# Reshaping a nanobody against dynein light chain roadblock

A phenylalanine juts from a loop of Caenorhabditis dynein light chain roadblock, beside a strip of greasy strand residues and a helix, with charged side chains around the rim. This was the site for a 113-residue nanobody. Structures and outcomes here all came from computational prediction, and none was measured.

Target: MSDFEETIRRLQSEKGVVGIIVVDSAGRVIHSTIDSDATQSHTAFLQQLCEKTKTSIRELDSSNDLTFLRLRTKKNEIMIAPDKDHVIMVIKDLS

Starting nanobody: DVQLVESGGGLVQPGGSLRLSCAASESLAGFHLMAWYRQGPGEQRELVAVIILEELTDYADSVKGRFTISRDNAKNMVYLLMSNLRPEDTAVYYCNRIGYGPWGQGTQVTVSS

Numbering runs sequentially along each chain, not by an antibody scheme. Every change was made in the nanobody, and each design was compared with its parent, the best design up to that point.

At the start, the nanobody's CDR1 loop lay by the target's Phe68 and Asp83, CDR2 covered Leu11, Met79 and Val90, and CDR3 reached Asp3, Phe4 and Asp83.

## Gly30Arg + His32Ser + Ile52Val + Glu55Gln

With Gly30Arg + His32Ser + Ile52Val + Glu55Gln, predicted affinity was far lower. No reliable pose emerged, so only the old contacts offer clues. In CDR1, His32 had hydrogen-bonded to the target's Thr67 backbone and rested on Phe68, Ala81 and Asp83, a span serine is probably too short to cover. In CDR2, Gln55 lacked the charge that had paired Glu55 with the target's Arg70 and Lys92.

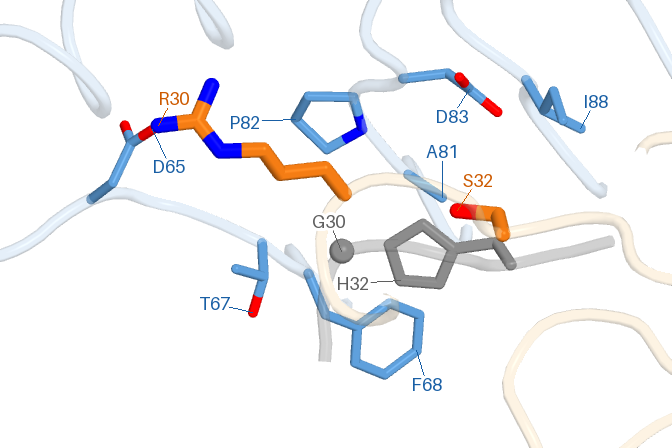
His32Ser and Gly30Arg near the target's Thr67, Phe68 and Asp83, with old side chains gray, new ones orange and target residues blue. Dashes in these pictures mark polar contacts in a single prediction; a bond that most other predictions lack is treated as absent in the text.

## Gly30Thr + Leu56Ile + Arg97Lys + Tyr100Glu

Gly30Thr + Leu56Ile + Arg97Lys + Tyr100Glu came out behind in the prediction. Leu56 in CDR2 had packed against the target's Val90, whereas isoleucine only grazed Leu11. In CDR3, Lys97 kept the positive charge but not arginine's salt bridge to the target's Asp83. Either loss could have mattered, while positions 30 and 100 stayed peripheral.

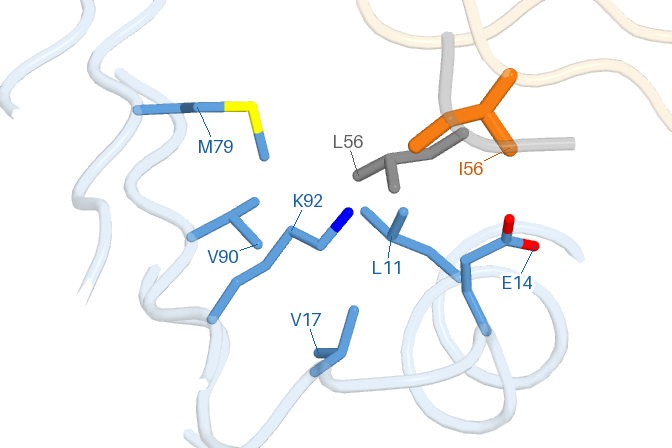
Leu56Ile with the target's Leu11, Val17 and Val90.

## Ile52Pro + Asp58Thr + Ile98Met

The combination Ile52Pro + Asp58Thr + Ile98Met ranked worse. Pro52 still met the target's Leu11, Thr58 replaced a like-charge encounter with Glu14 by a hydrogen bond, and Met98 traded Asp3 for Ile88. The cost may have come in CDR1, where His32 let go of the target's Asp83 and Leu33 of Phe4.

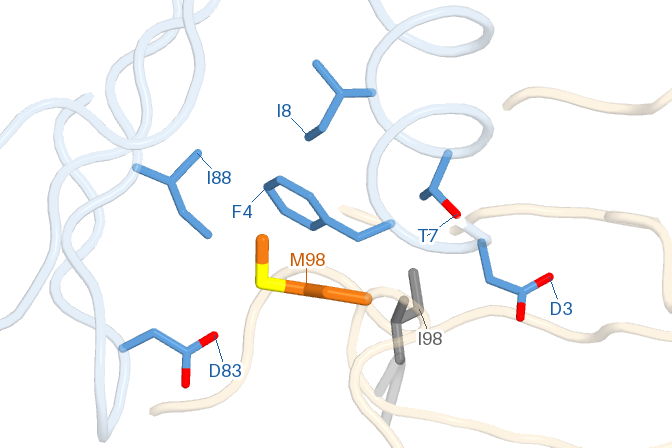
Ile98Met among the target's Asp3, Phe4 and Ile88.

## Phe31Leu + Ile52Leu + Leu53Met

Phe31Leu + Ile52Leu + Leu53Met was predicted to stabilize the complex, and became the parent. Leu52 kept the target's Leu11 and added Ile88. Flexible Met53 retained Phe68, Met79 and Val90 while reaching Ala81 and Ile88. Position 31 in CDR1 still only brushed the target's Asp83.

Fuller coverage of the hydrophobic strands is a plausible explanation, though no single change can claim it. The nanobody's Tyr59 and Asp61 also picked up polar contacts with the target's Arg10.

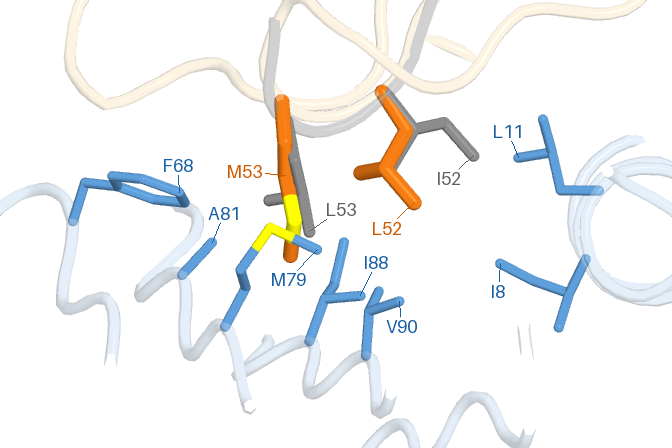
Leu53Met and Ile52Leu against the target's Leu11, Phe68, Met79 and Ile88.

## Ile98Leu

Ile98Leu left predicted affinity about the same, and was not kept. This CDR3 residue held on to the target's Phe4 and exchanged Asp3 for Thr7. That end of the helix apparently accepted either shape of aliphatic side chain.

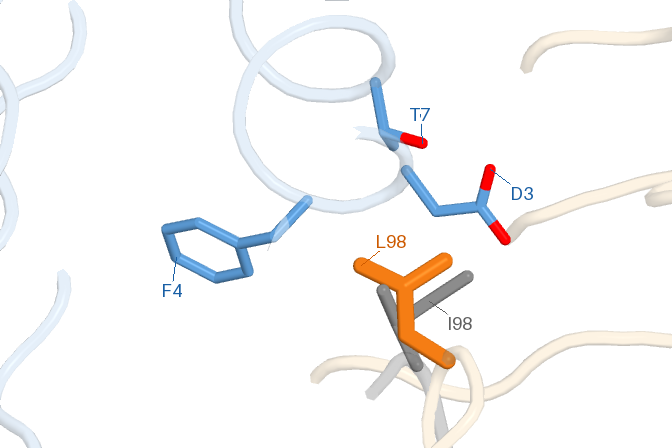
Ile98Leu beside the target's Asp3, Phe4 and Thr7.

## Met53Ile

Met53Ile ranked level with the parent, which stayed in place. Isoleucine kept the target's Phe68, Met79 and Ala81 but fell short of Ile88 and Val90. Gains elsewhere may have compensated: the nanobody's His32 bonded to the Pro82 backbone, and its Leu56 reached Leu11 and Glu14. Methionine's extra reach was evidently dispensable here.

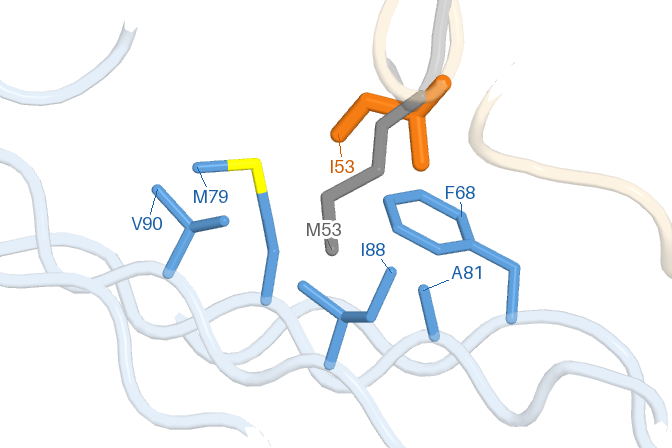
Met53Ile with the target's Phe68, Met79, Ala81, Ile88 and Val90.

## His32Asp + Leu56Ser + Arg97Gln

His32Asp + Leu56Ser + Arg97Gln fell far behind in the prediction. The model could not place it with confidence. Aspartate at 32 would bring a negative charge close to the target's Asp83, and serine at 56 would give up leucine's hydrophobic cover of Val17 and Val90. Arg97, by now only skimming Asp83, had less to lose.

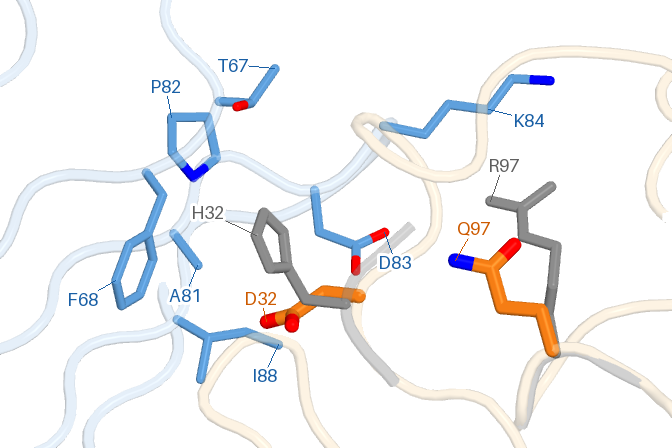
His32Asp and Arg97Gln, laid onto the parent's pose, near the target's Phe68, Asp83 and Lys84.

## Leu33Ile

For Leu33Ile, predicted affinity was lower. The CDR1 residue kept the target's Phe4 and even added Ile88, while the nanobody's Met53 lost Ala81. The contacts do not clearly explain the drop, although isoleucine's branch next to the backbone may have sat less comfortably in this loop.

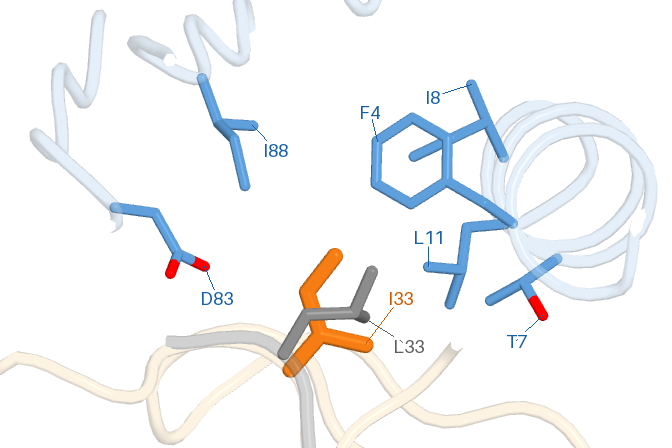
Leu33Ile between the target's Phe4 and Ile88.

## Gly30Ala + Val50Leu + Leu56Tyr + Arg97Leu

Gly30Ala + Val50Leu + Leu56Tyr + Arg97Leu ranked far worse. The nanobody shifted on the site. In CDR2, Leu50 lost valine's packing on the target's Thr7, and Tyr56 left Val17 and Val90 for Met79 and Lys92. Ala30 and Leu97 made only glancing contact. Extra bulk may have pried CDR2 off the helix, since Leu52 also lost the target's Leu11.

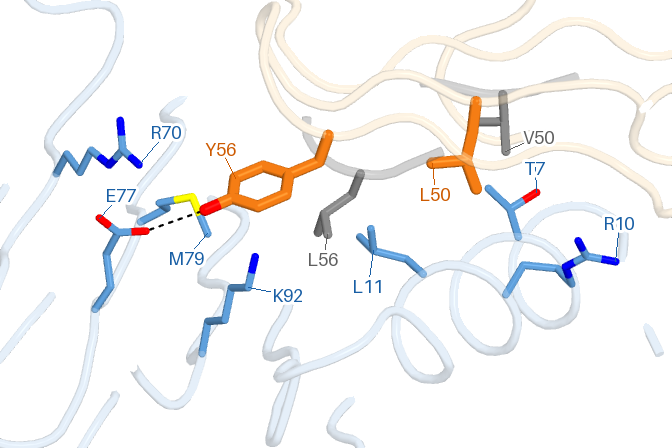
Leu56Tyr and Val50Leu with the target's Thr7, Leu11, Met79 and Lys92.

## Asp58Gln

Asp58Gln came out about even in the prediction and was set aside. Aspartate at this CDR2 position had formed a salt bridge with the target's Arg10 but sat near the like-charged Glu14. Glutamine hydrogen-bonded to Glu14 and the Arg10 backbone, and touched Leu11. Giving up both an attraction and a repulsion may have been a fair trade.

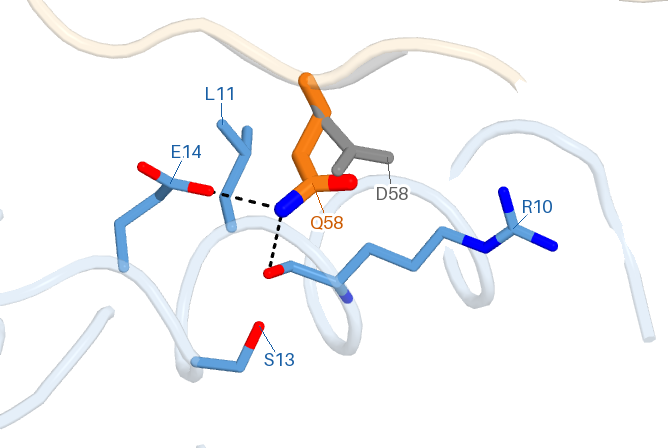
Asp58Gln near the target's Arg10, Leu11 and Glu14.

## Leu52Tyr

Leu52Tyr was predicted to destabilize the complex severely. No dependable pose remained. Leucine had fitted between the target's Leu11 and Ile88, where helix meets sheet, and a rigid, hydroxyl-tipped ring was probably too large and polar for that space. As a lone change, this was direct evidence that the prediction was sensitive to position 52.

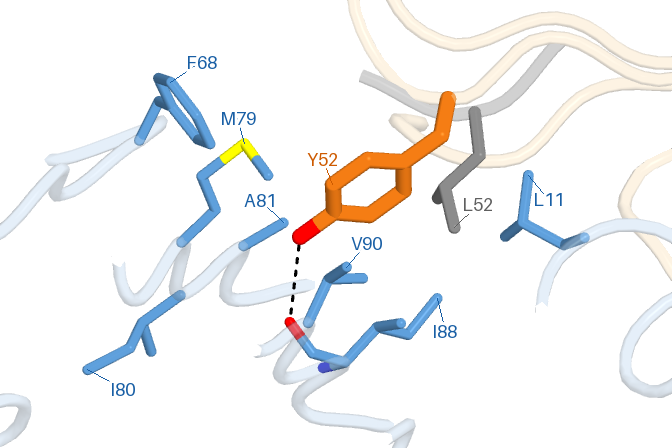
Leu52Tyr with the target's Leu11, Met79 and Ile88.

## Ala29Asp + Leu33Trp + Leu52Pro + Glu55Tyr

Predicted affinity was much lower with Ala29Asp + Leu33Trp + Leu52Pro + Glu55Tyr. Trp33 spread from the target's Phe4 across Thr7, Ile8, Leu11 and Ile88, but Asp29 lost Thr67 and Pro52 lost Ile88. Tyr55 leaned on Phe68 in place of the salt bridges to Arg70 and Lys92. The nanobody's His32 also slipped off Thr67 and Phe68, so the big ring's gains may have come at its neighbor's expense.

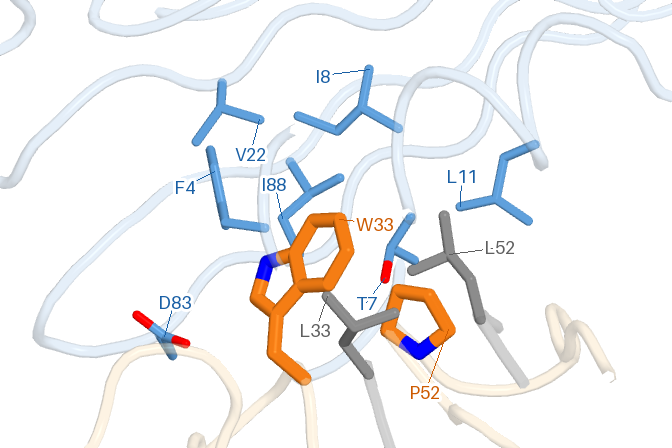
Leu33Trp and Leu52Pro near the target's Phe4, Ile8, Leu11 and Ile88.

## Arg97His

Arg97His came out ahead in the prediction and was carried forward. Where arginine had made only slight contact with the target's Asp83, histidine hydrogen-bonded to it and packed against Lys84. The nanobody's Leu31 and Tyr100 settled onto Lys84 too, and Ile98 gained Thr7. A compact, mostly neutral ring probably suited this mixed-charge loop, bonding to the acid without repelling the lysine.

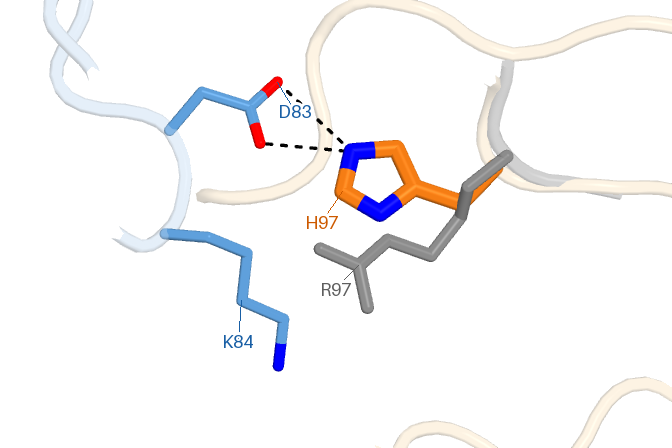
Arg97His beside the target's Asp83 and Lys84.

## His32Tyr + Leu56Met + Ile98Lys

His32Tyr + Leu56Met + Ile98Lys ranked far below the new parent. Met56 widened its coverage to the target's Leu11 and Glu14, and Lys98 left Asp3 and Thr7 to bond with Asp83 and His86. Tyr32, however, lost Phe68 and histidine's hydrogen bonds to Thr67 and Asp83, and Leu33 lost its own backbone bond to Asp83. Loosening CDR1 plausibly outweighed the new salt bridge.

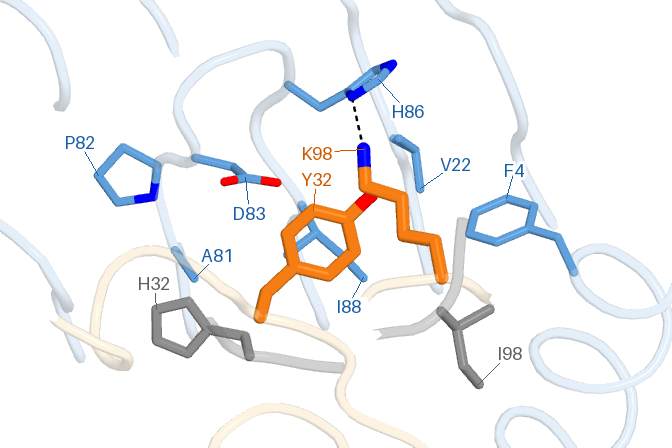
His32Tyr and Ile98Lys around the target's Ala81, Asp83, His86 and Ile88.

## Ala29Phe + Leu31Phe + Met53Leu + Ile98Pro

Ala29Phe + Leu31Phe + Met53Leu + Ile98Pro was predicted to destabilize the complex. The phenylalanines merely preserved existing contacts with the target's Thr67 and Lys84. Leu53 withdrew from Ile88 and Val90, Pro98 kept only Thr7, and His32 lost its packing on Phe68 and Asp83. Because Met53Ile had shed the same strand residues at no net cost, the losses at 98 and 32 may be the better suspects.

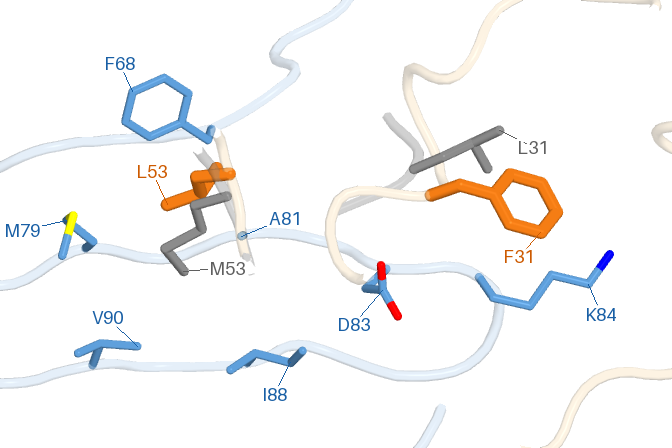
Met53Leu and Leu31Phe with the target's Phe68, Met79, Lys84 and Val90.

## Met34Leu + Asp58Gly + Tyr59Asp + Ile98Leu

Met34Leu + Asp58Gly + Tyr59Asp + Ile98Leu had higher predicted affinity, and was kept. Gly58 removed the acid near the target's Glu14, while Asp59 took over the salt bridge to Arg10 and retained tyrosine's backbone bond. Leu98 moved from the helix to the target's His86, and position 34 in CDR1 still made no lasting contact.

The framework also engaged the helix: Tyr37 switched its hydrogen bond from the target's Asp3 to Thr7, Arg45 paired with Asp3, and the Leu47 backbone bonded to Glu6. Relocating the negative charge is an appealing explanation, but it was never tested alone.

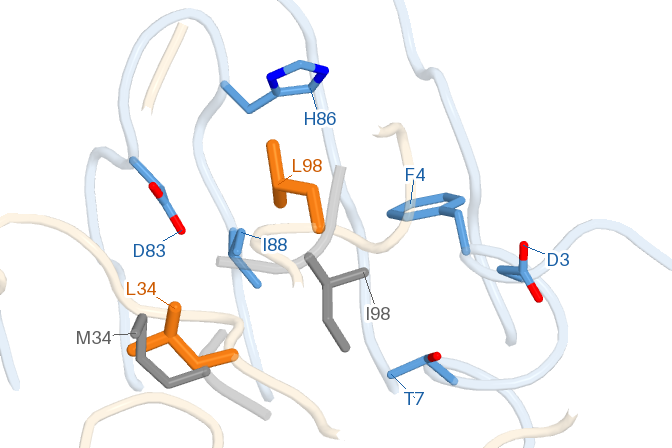
Ile98Leu and Met34Leu with the target's Phe4, Thr7, His86 and Ile88.

## What the predictions favor at this site

That last design was the best overall, ranking far better than the start with a confidently modelled interface. It carried Phe31Leu + Met34Leu + Ile52Leu + Leu53Met + Asp58Gly + Tyr59Asp + Arg97His + Ile98Leu.

Final nanobody: DVQLVESGGGLVQPGGSLRLSCAASESLAGLHLLAWYRQGPGEQRELVAVILMEELTGDADSVKGRFTISRDNAKNMVYLLMSNLRPEDTAVYYCNHLGYGPWGQGTQVTVSS

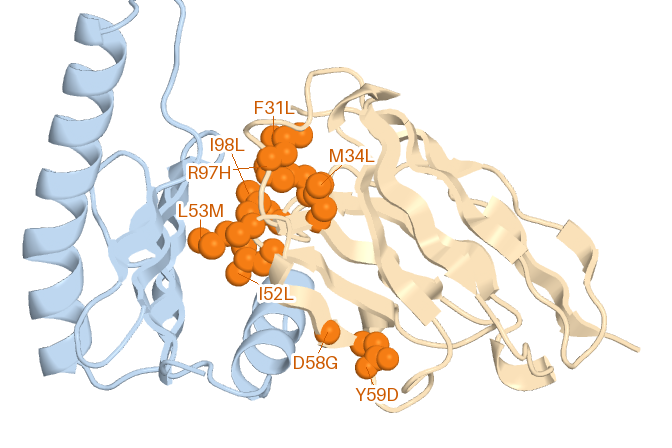
The whole final complex, with the target pale blue, the nanobody pale orange and side chains that differ from the start as orange spheres.

At the center, the predictions favor medium-sized hydrophobic side chains: Leu52 between the target's Leu11 and Ile88, methionine or isoleucine at 53 over Phe68 and Met79, Leu33 on Phe4, and Val50 and Leu56 near Leu11. Tyrosine at 52 and isoleucine at 33 each lowered predicted affinity on their own.

Along the target's loops, they favor histidines that both pack and hydrogen-bond: His32 across Thr67, Phe68 and Asp83, and His97 at Asp83 and Lys84. Every design replacing His32 ranked far worse, although each carried other changes.

At the rim, the best-ranked design matched charges, with the nanobody's Glu55 facing Arg70, Asp59 facing Arg10, Glu26 facing Lys84 and Arg45 facing Asp3. Positions 58 and 98 allowed some latitude. The predictions argue against crowding the center with large rings, or gaining new contacts at the price of CDR1's hold on the target's Thr67, Phe68 and Asp83.